Designing a minibinder against a bacterial histidine kinase

The target is a bacterial histidine kinase, possibly a single domain of it. Its binding site combines nonpolar side chains on helices and strands with a rim of loops and charged residues. Every structure and binding outcome here is computed, and none comes from measurement.

Target sequence: MLATLQHHASAINWQQLLSEIISSFDCTTGTIHFLDKDSGMLKLKAQQGIPEFLVPKLSEIPIGKGMAGIAAERKEPVEMCNLQTDNSGVARPAAKETKVEGSIAVPMLLKGNLYGTLGIAKPVPYDFTKEEQNSLMQIGEEMSRYIQEHATAGSSSV

Starting minibinder, 79 residues: SEARARDSRFLGAEELRRYFEKMRRRAEEDGGREALRRRLRAFLTTIRMFGLEPYFRSEEERREFRRILRDFLDEVFNQ

The two are predicted to dock like this:
């Protein structure tokens, strides 16, 4: 994770970084989205464990929608249990089997500025601890710093 | 390119039916009902991480999609 960010001065392998993050938190699924300033949309940069049928559907996410979009809008971590976005349409008998509690999305922030979102999930009930949430926020900040520094490599901002 | 989503980004009820049929077929070939449940849980994890409301073309499509999903959940978890 940090080693990937430290050892690659040129192009980060975002897929490899995502895989390291997923493993570090004992997860199976994850995504990285970058904020596209021109469109205002979160655009998919890396993913693991997403059903192939859904990948094109998740290529662009509006701010304020879903866990990732809400994390971006609120600029704070968002967990599955905080959304309850589709309870009315799912049959009651299946509700227990469809609860996935090991999901979190965090905004990638640097000095209050949004650069994207980082999401991870595991297929078992799990509440991410405050320390885990803080770690994910720090990882998001490091990712944001890398994006800022390499997106403006030809610009001397100071 | 914000609200003007292309067909590949919109969710359709027919796409969901085909995907669920594919899940059934794979489960029949390998892993049975438990594999089917596992695959369906992975699907649900994904759609909950992102929310699907922006990806429906209409309220009618959203309702039909949800009906298909609900029926499949009942089939898979309540039998």

At the start, binder helix 3 and the following loop lie across the site, the first two helices approach target F53 and K57, and helix 4 reaches target V90. Each mutant is made from the incumbent, the best design so far, and compared with it. Replacements always name binder residues.

Problem: What follows from M49L in helix 3 and E53K in the next loop?

Solution: The pair is expected to hurt. Leucine keeps methionine's backbone hydrogen bonds to target M67 and A68 but loses its packing against G119, I120 and A121, perhaps because the branched chain has less reach. The new lysine only grazes the target. The starting design stays.

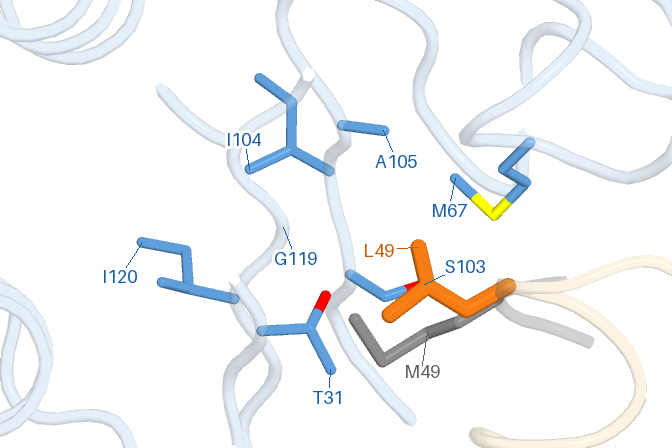
M49L near target M67, G119 and I120, with the old side chain gray, the new one orange and target residues blue. Dashes in these pictures mark polar contacts in a single prediction; the text counts only contacts that most of the models share.

Problem: How does a mutant with loop replacements F50Q, G51K and Y55D, plus R66M in helix 4, fare?

Solution: It is predicted to destabilize the complex. Binder F50 fills a pocket of target T31, H33, L58, I61 and A68, whereas polar glutamine meets only L58. New packing of the lysine against target G66 and the methionine against V90 apparently cannot compensate.

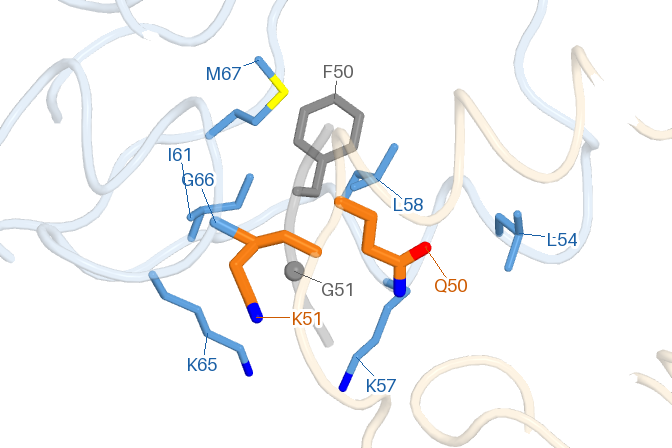
F50Q and G51K beside target L58, I61 and G66.

Problem: What do D7A in helix 1 and F43L in helix 3 do?

Solution: Predicted binding is essentially unchanged, so neither is kept. Leucine rests against target F53 and L54 as phenylalanine does, suggesting that this patch accepts either nonpolar shape. The alanine merely brushes target K57.

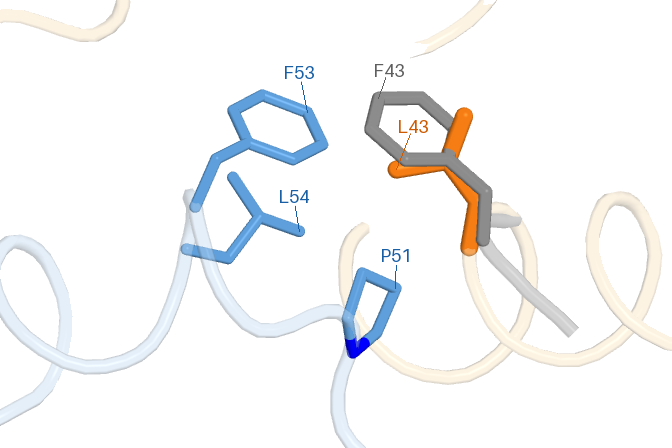
F43L beside target P51, F53 and L54.

Problem: What happens with T46E in helix 3 and F77N in helix 4?

Solution: They are expected to hurt severely, and the mutant cannot be placed reliably. In the incumbent, T46 lies against target I50, P51 and L54, and F77 against target E97. Burying a charge in the nonpolar patch around position 46 is one plausible cause.

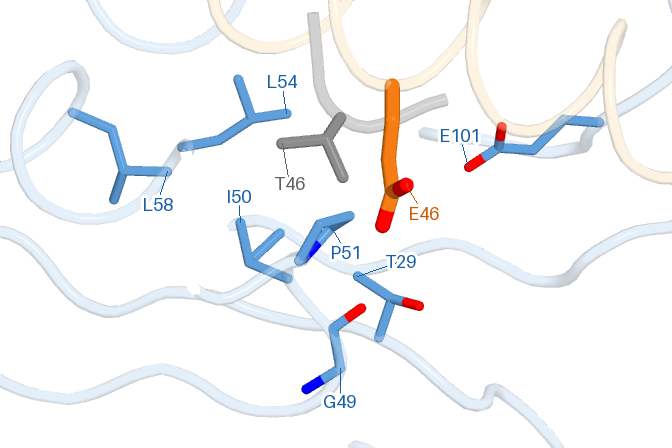
T46E with target I50, P51 and L54.

Problem: How do R9Y, F50K, P54Y and F77V, spread along the binder, affect it?

Solution: Strong destabilization is predicted, with no dependable binding arrangement. Binder positions 9 and 54 have little contact to lose, so suspicion falls on charged lysine in the pocket F50 occupies, and possibly on the loss of the F77 ring.

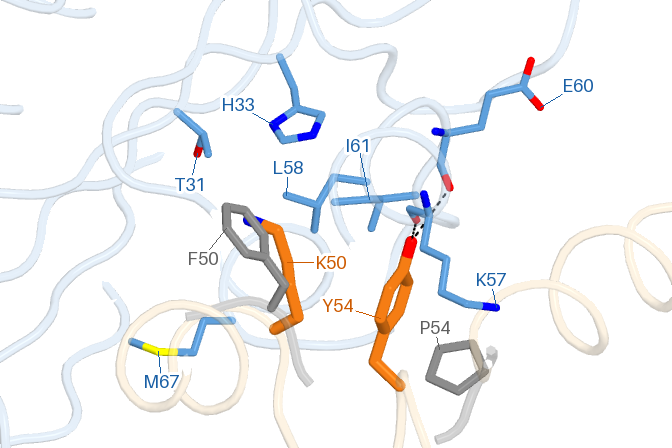
F50K and P54Y with target T31, H33, L58 and I61.

Problem: What comes of pairing Y19L in helix 2 with F50H?

Solution: This mutant is expected to hurt binding. Leucine preserves the contact with target F53. Histidine still meets target T31, L58 and I61 but loses H33 and A68, so its smaller, more polar ring may fill the pocket less well.

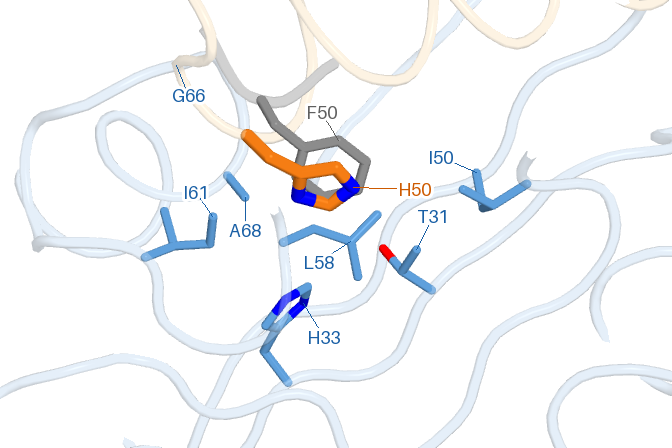
F50H among target T31, H33, L58, I61 and A68.

Problem: What is the effect of R9P in helix 1 with Y19V?

Solution: The replacements are predicted to destabilize the complex. Valine still touches target F53, but position 9 loses its faint contact with target K57, and binder S8 loses its backbone hydrogen bond to that lysine. Proline may distort the neighboring backbone.

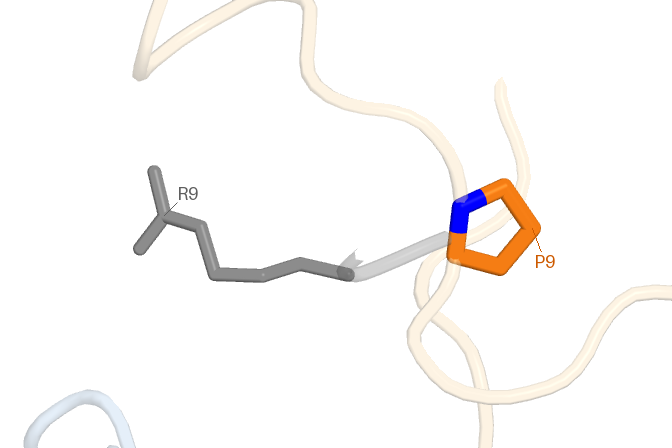
R9P, with the old binder laid onto the new pose and no target residue near enough to draw.

Problem: How does Y19H combined with R48L in helix 3 compare?

Solution: The combination is expected to help, and it becomes the incumbent. Histidine maintains the contact with target F53. Leucine gives up arginine's hydrogen bonds to target T98, stays against M80 and gains a backbone hydrogen bond with M67. A compact nonpolar chain plausibly suits target M80, though neither replacement is tested alone.

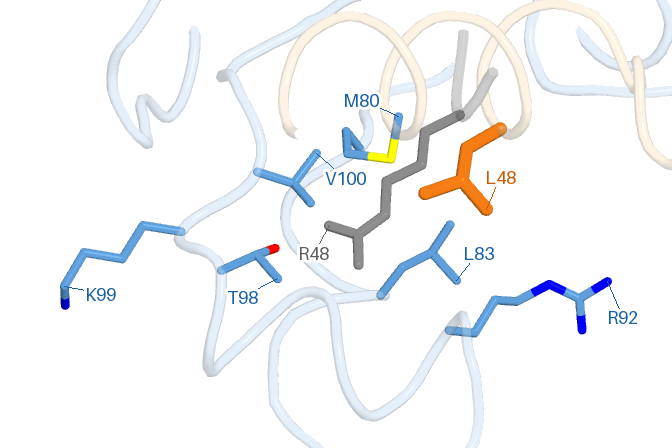
R48L near target M80, T98 and V100.

Problem: What results from F10E in the first loop and T45A in helix 3?

Solution: A large loss of stability is predicted. Position 10 retains its backbone hydrogen bond to target K57, but alanine loses threonine's hydrogen bond and packing with target E101. The binder shifts, and its L48 no longer bonds to target M67. Alanine may be too small to seat the helix.

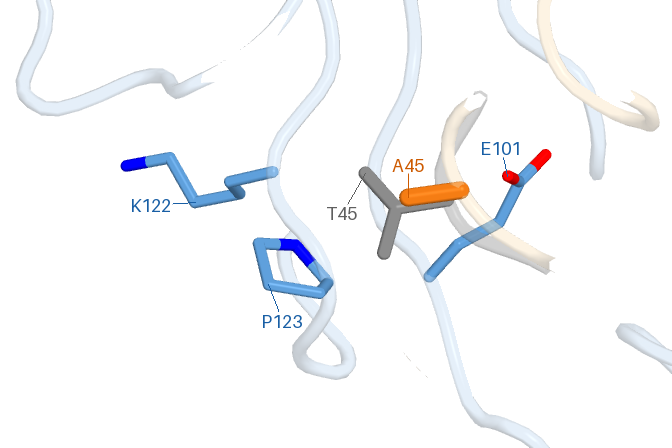
T45A near target E101, K122 and P123, with the old binder laid onto the new pose.

Problem: What if F10H accompanies R38Y, R41Y and L48N in helix 3?

Solution: The set is expected to hurt. Both tyrosines reach target P123, but the hydrogen bonds from binder R41 to target T98 and from binder S8 to target P56 disappear. Histidine and asparagine keep the old contacts, although a polar amide may suit target M80 less than leucine does.

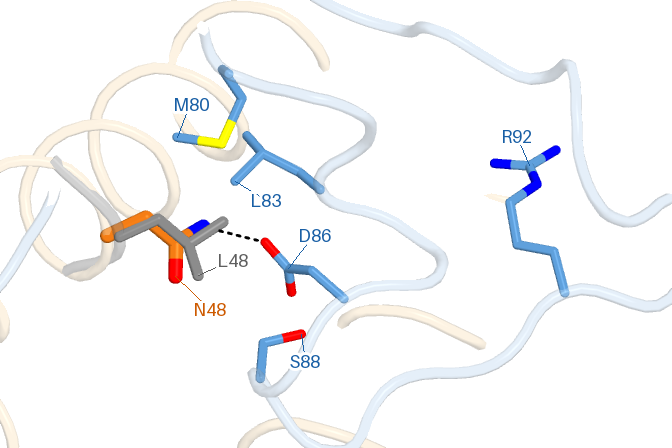
L48N near target M80, L83 and R92.

Problem: How do H19F, A42Q, L48P and F50Y perform together?

Solution: They are predicted to destabilize the complex. Tyrosine keeps the pocket contacts and hydrogen bonds to target T31, glutamine bonds to T29, phenylalanine adds P51, and proline retains leucine's partners. These gains do not explain the result. Possible costs include a buried hydroxyl, proline in a helix and the lost salt bridge between binder E15 and target K57.

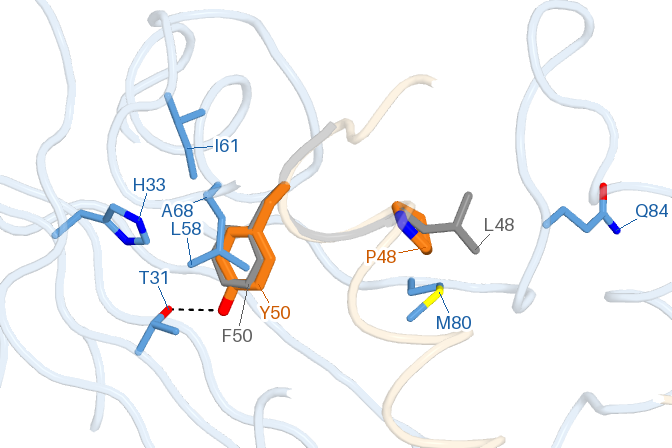
F50Y and L48P with target T31, H33, L58 and M80.

Problem: What do L11I, M49S, F50G and E53W do to the complex?

Solution: They are expected to hurt greatly, leaving its geometry uncertain. In the incumbent, M49 lies against target S103 and G119 while F50 fills the adjacent pocket. Serine and glycine remove most of that nonpolar bulk, a likely but unisolated cause.

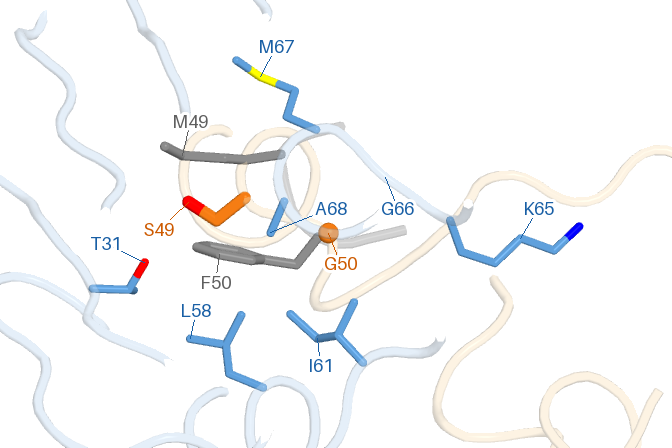
M49S and F50G with target T31, L58, I61 and M67.

Problem: What is the outcome of L48M with F50R?

Solution: The pair is predicted to destabilize the complex sharply, and no trustworthy placement emerges. Methionine keeps position 48 nonpolar, so the likelier problem is arginine's charge in a largely hydrophobic pocket.

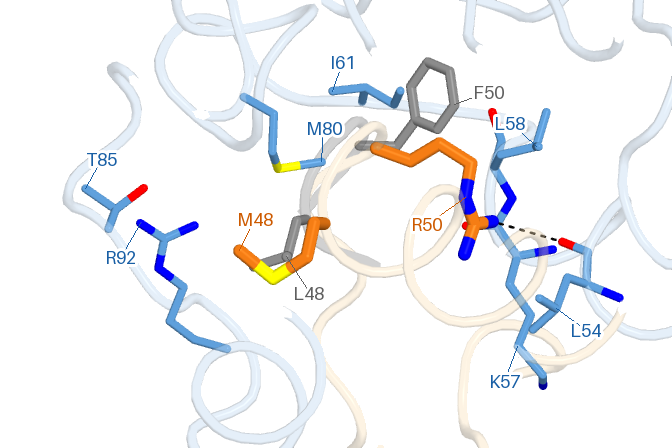
F50R and L48M with target L58, I61 and M80.

Problem: How does L48M fare alongside F10L, L11V and, in helix 4, L69I?

Solution: These replacements are expected to hurt. Methionine adds contacts with target A91 and R92, isoleucine meets V90, and valine stays against K57. However, binder positions 10 and 8 lose their hydrogen bonds to target K57 and P56, which may outweigh the added packing.

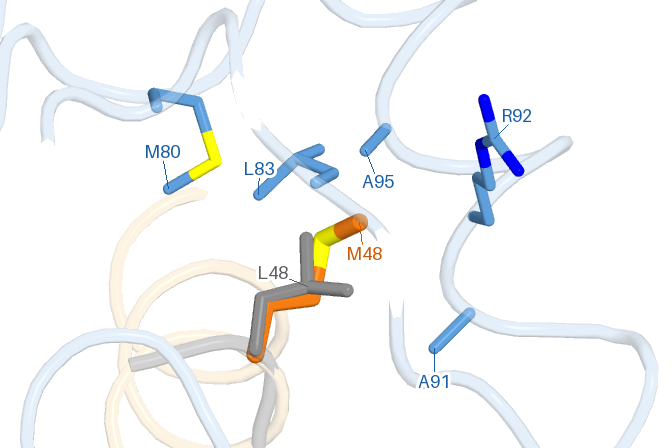
L48M near target M80, A91 and R92.

Problem: What follows from the loop replacements F50A and L52M?

Solution: Marked destabilization is predicted. Position 52 still rests against target K57, but alanine retains only target L58 and I61 from the pocket. Its methyl group probably leaves much of the ring's space empty.

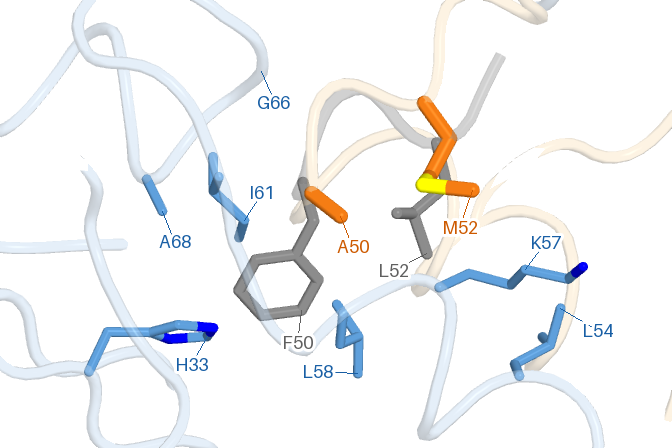
F50A and L52M near target H33, K57, L58 and I61.

Problem: What about R41K together with F50I?

Solution: This pair is expected to hurt badly, with no reliable structure to inspect. Lysine may not reproduce arginine's hydrogen bond to target T98. Isoleucine is nonpolar but branched, which suggests that the pocket selects for shape as well as hydrophobicity.

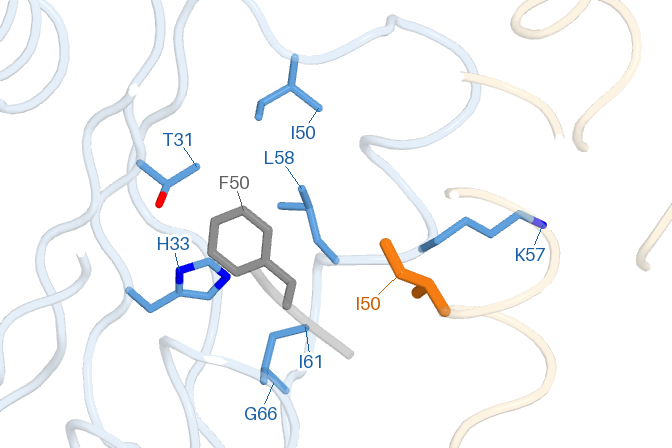
F50I near target T31, H33, L58 and I61, with the mutant laid onto the earlier design's pose.

Problem: How do T45V and T46I in helix 3 combine with G51D and Y55H in the loop?

Solution: They are predicted to stabilize the complex, and all are carried forward. Valine trades threonine's contacts with target E101 for packing against V100. Isoleucine keeps target I50 and exchanges L54 for T29. Position 51 gains a backbone hydrogen bond to target K65, while the histidine has no consistent partner. A more hydrophobic helix face may contribute, but the credit cannot be divided.

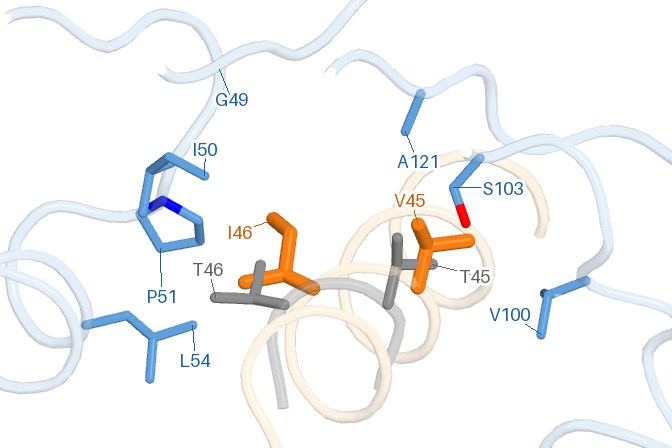
T46I and T45V near target I50, P51 and V100.

Problem: What happens with E15Q in helix 2, E53S in the loop and L73T in helix 4?

Solution: The trio is expected to help, and this mutant becomes the incumbent. Glutamine stays against target F53 but loses the salt bridge to K57. Serine drops the contacts that glutamate now makes with target G89, V90 and A91, and threonine drops leucine's contact with A94. These losses do not explain the gain, though new packing of binder L11 against target L54 and K57, and of binder F43 against target P51, may contribute.

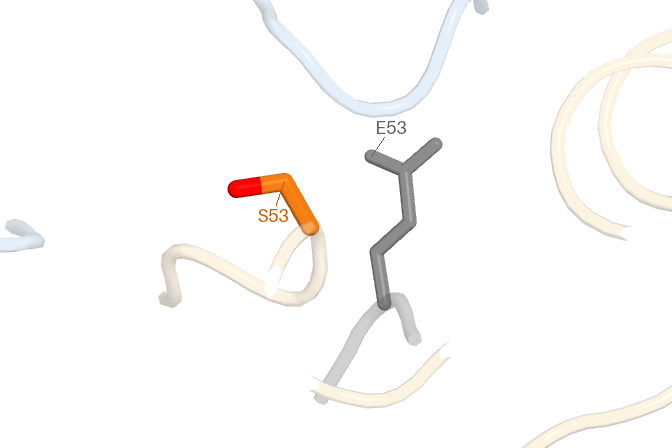
E53S, with the old binder laid onto the new pose and no target residue within drawing range.

Problem: What do D30A in a loop and R62E and R66E in helix 4 change?

Solution: Predicted stability is about level, so the incumbent stays. Binder E62 forms a salt bridge with target R92, and binder E66 hydrogen bonds to the backbone of target A94, while the alanine makes no lasting contact. The cost of stripping water from these charges, or lost packing between binder L69 and target V90, may cancel the benefit.

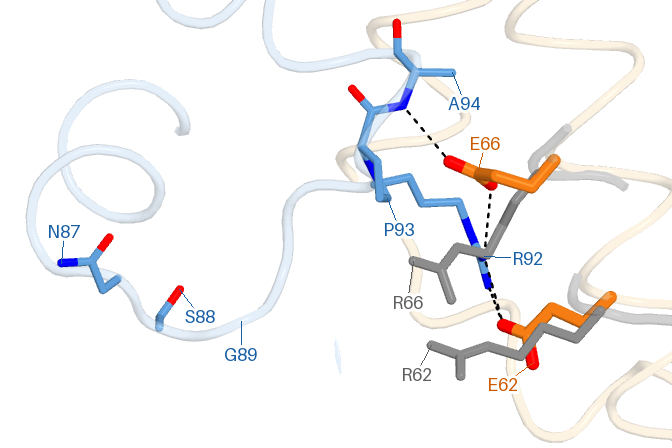
R66E and R62E near target R92, P93 and A94.

The best design carries E15Q, Y19H, T45V, T46I, R48L, G51D, E53S, Y55H and L73T. It is predicted to bind far better than the start, with a confidently modelled interface.

Its sequence: SEARARDSRFLGAEQLRRHFEKMRRRAEEDGGREALRRRLRAFLVIILMFDLSPHFRSEEERREFRRILRDFTDEVFNQ

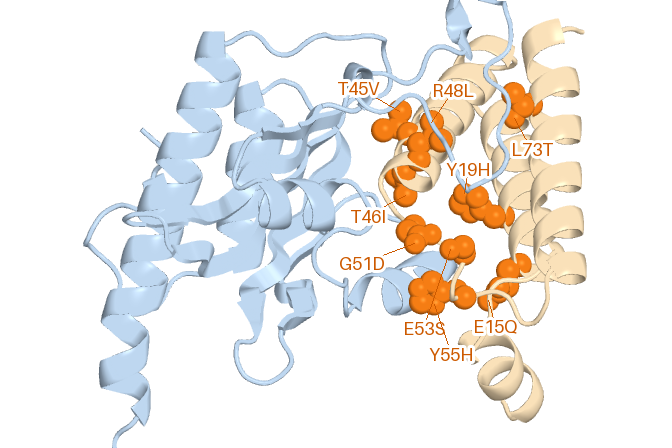
The whole final complex, with the target pale blue, the binder pale orange and side chains that differ from the start as orange spheres.

The predictions favor a largely nonpolar face on binder helix 3. Phenylalanine or leucine at 43 covers target F53 and L54, valine at 45 meets target V100, isoleucine at 46 meets target I50, and leucine at 48 meets target M80. Methionine at 49 supplies a long side chain while its backbone bonds to target M67. Beside this core, binder L11, Q15 and H19 surround target F53, and binder S8 makes a backbone hydrogen bond to target K57.

They also favor keeping phenylalanine at binder position 50, against target L58 and I61. Every mutant that replaces it is predicted to bind worse, although each carries other replacements too. With the same caution, the predictions argue against charge at 46 or 50, very small side chains at 45, 49 or 50, and proline at 9 or 48. Extra hydrogen bonds and salt bridges at the rim bring no dependable predicted gain.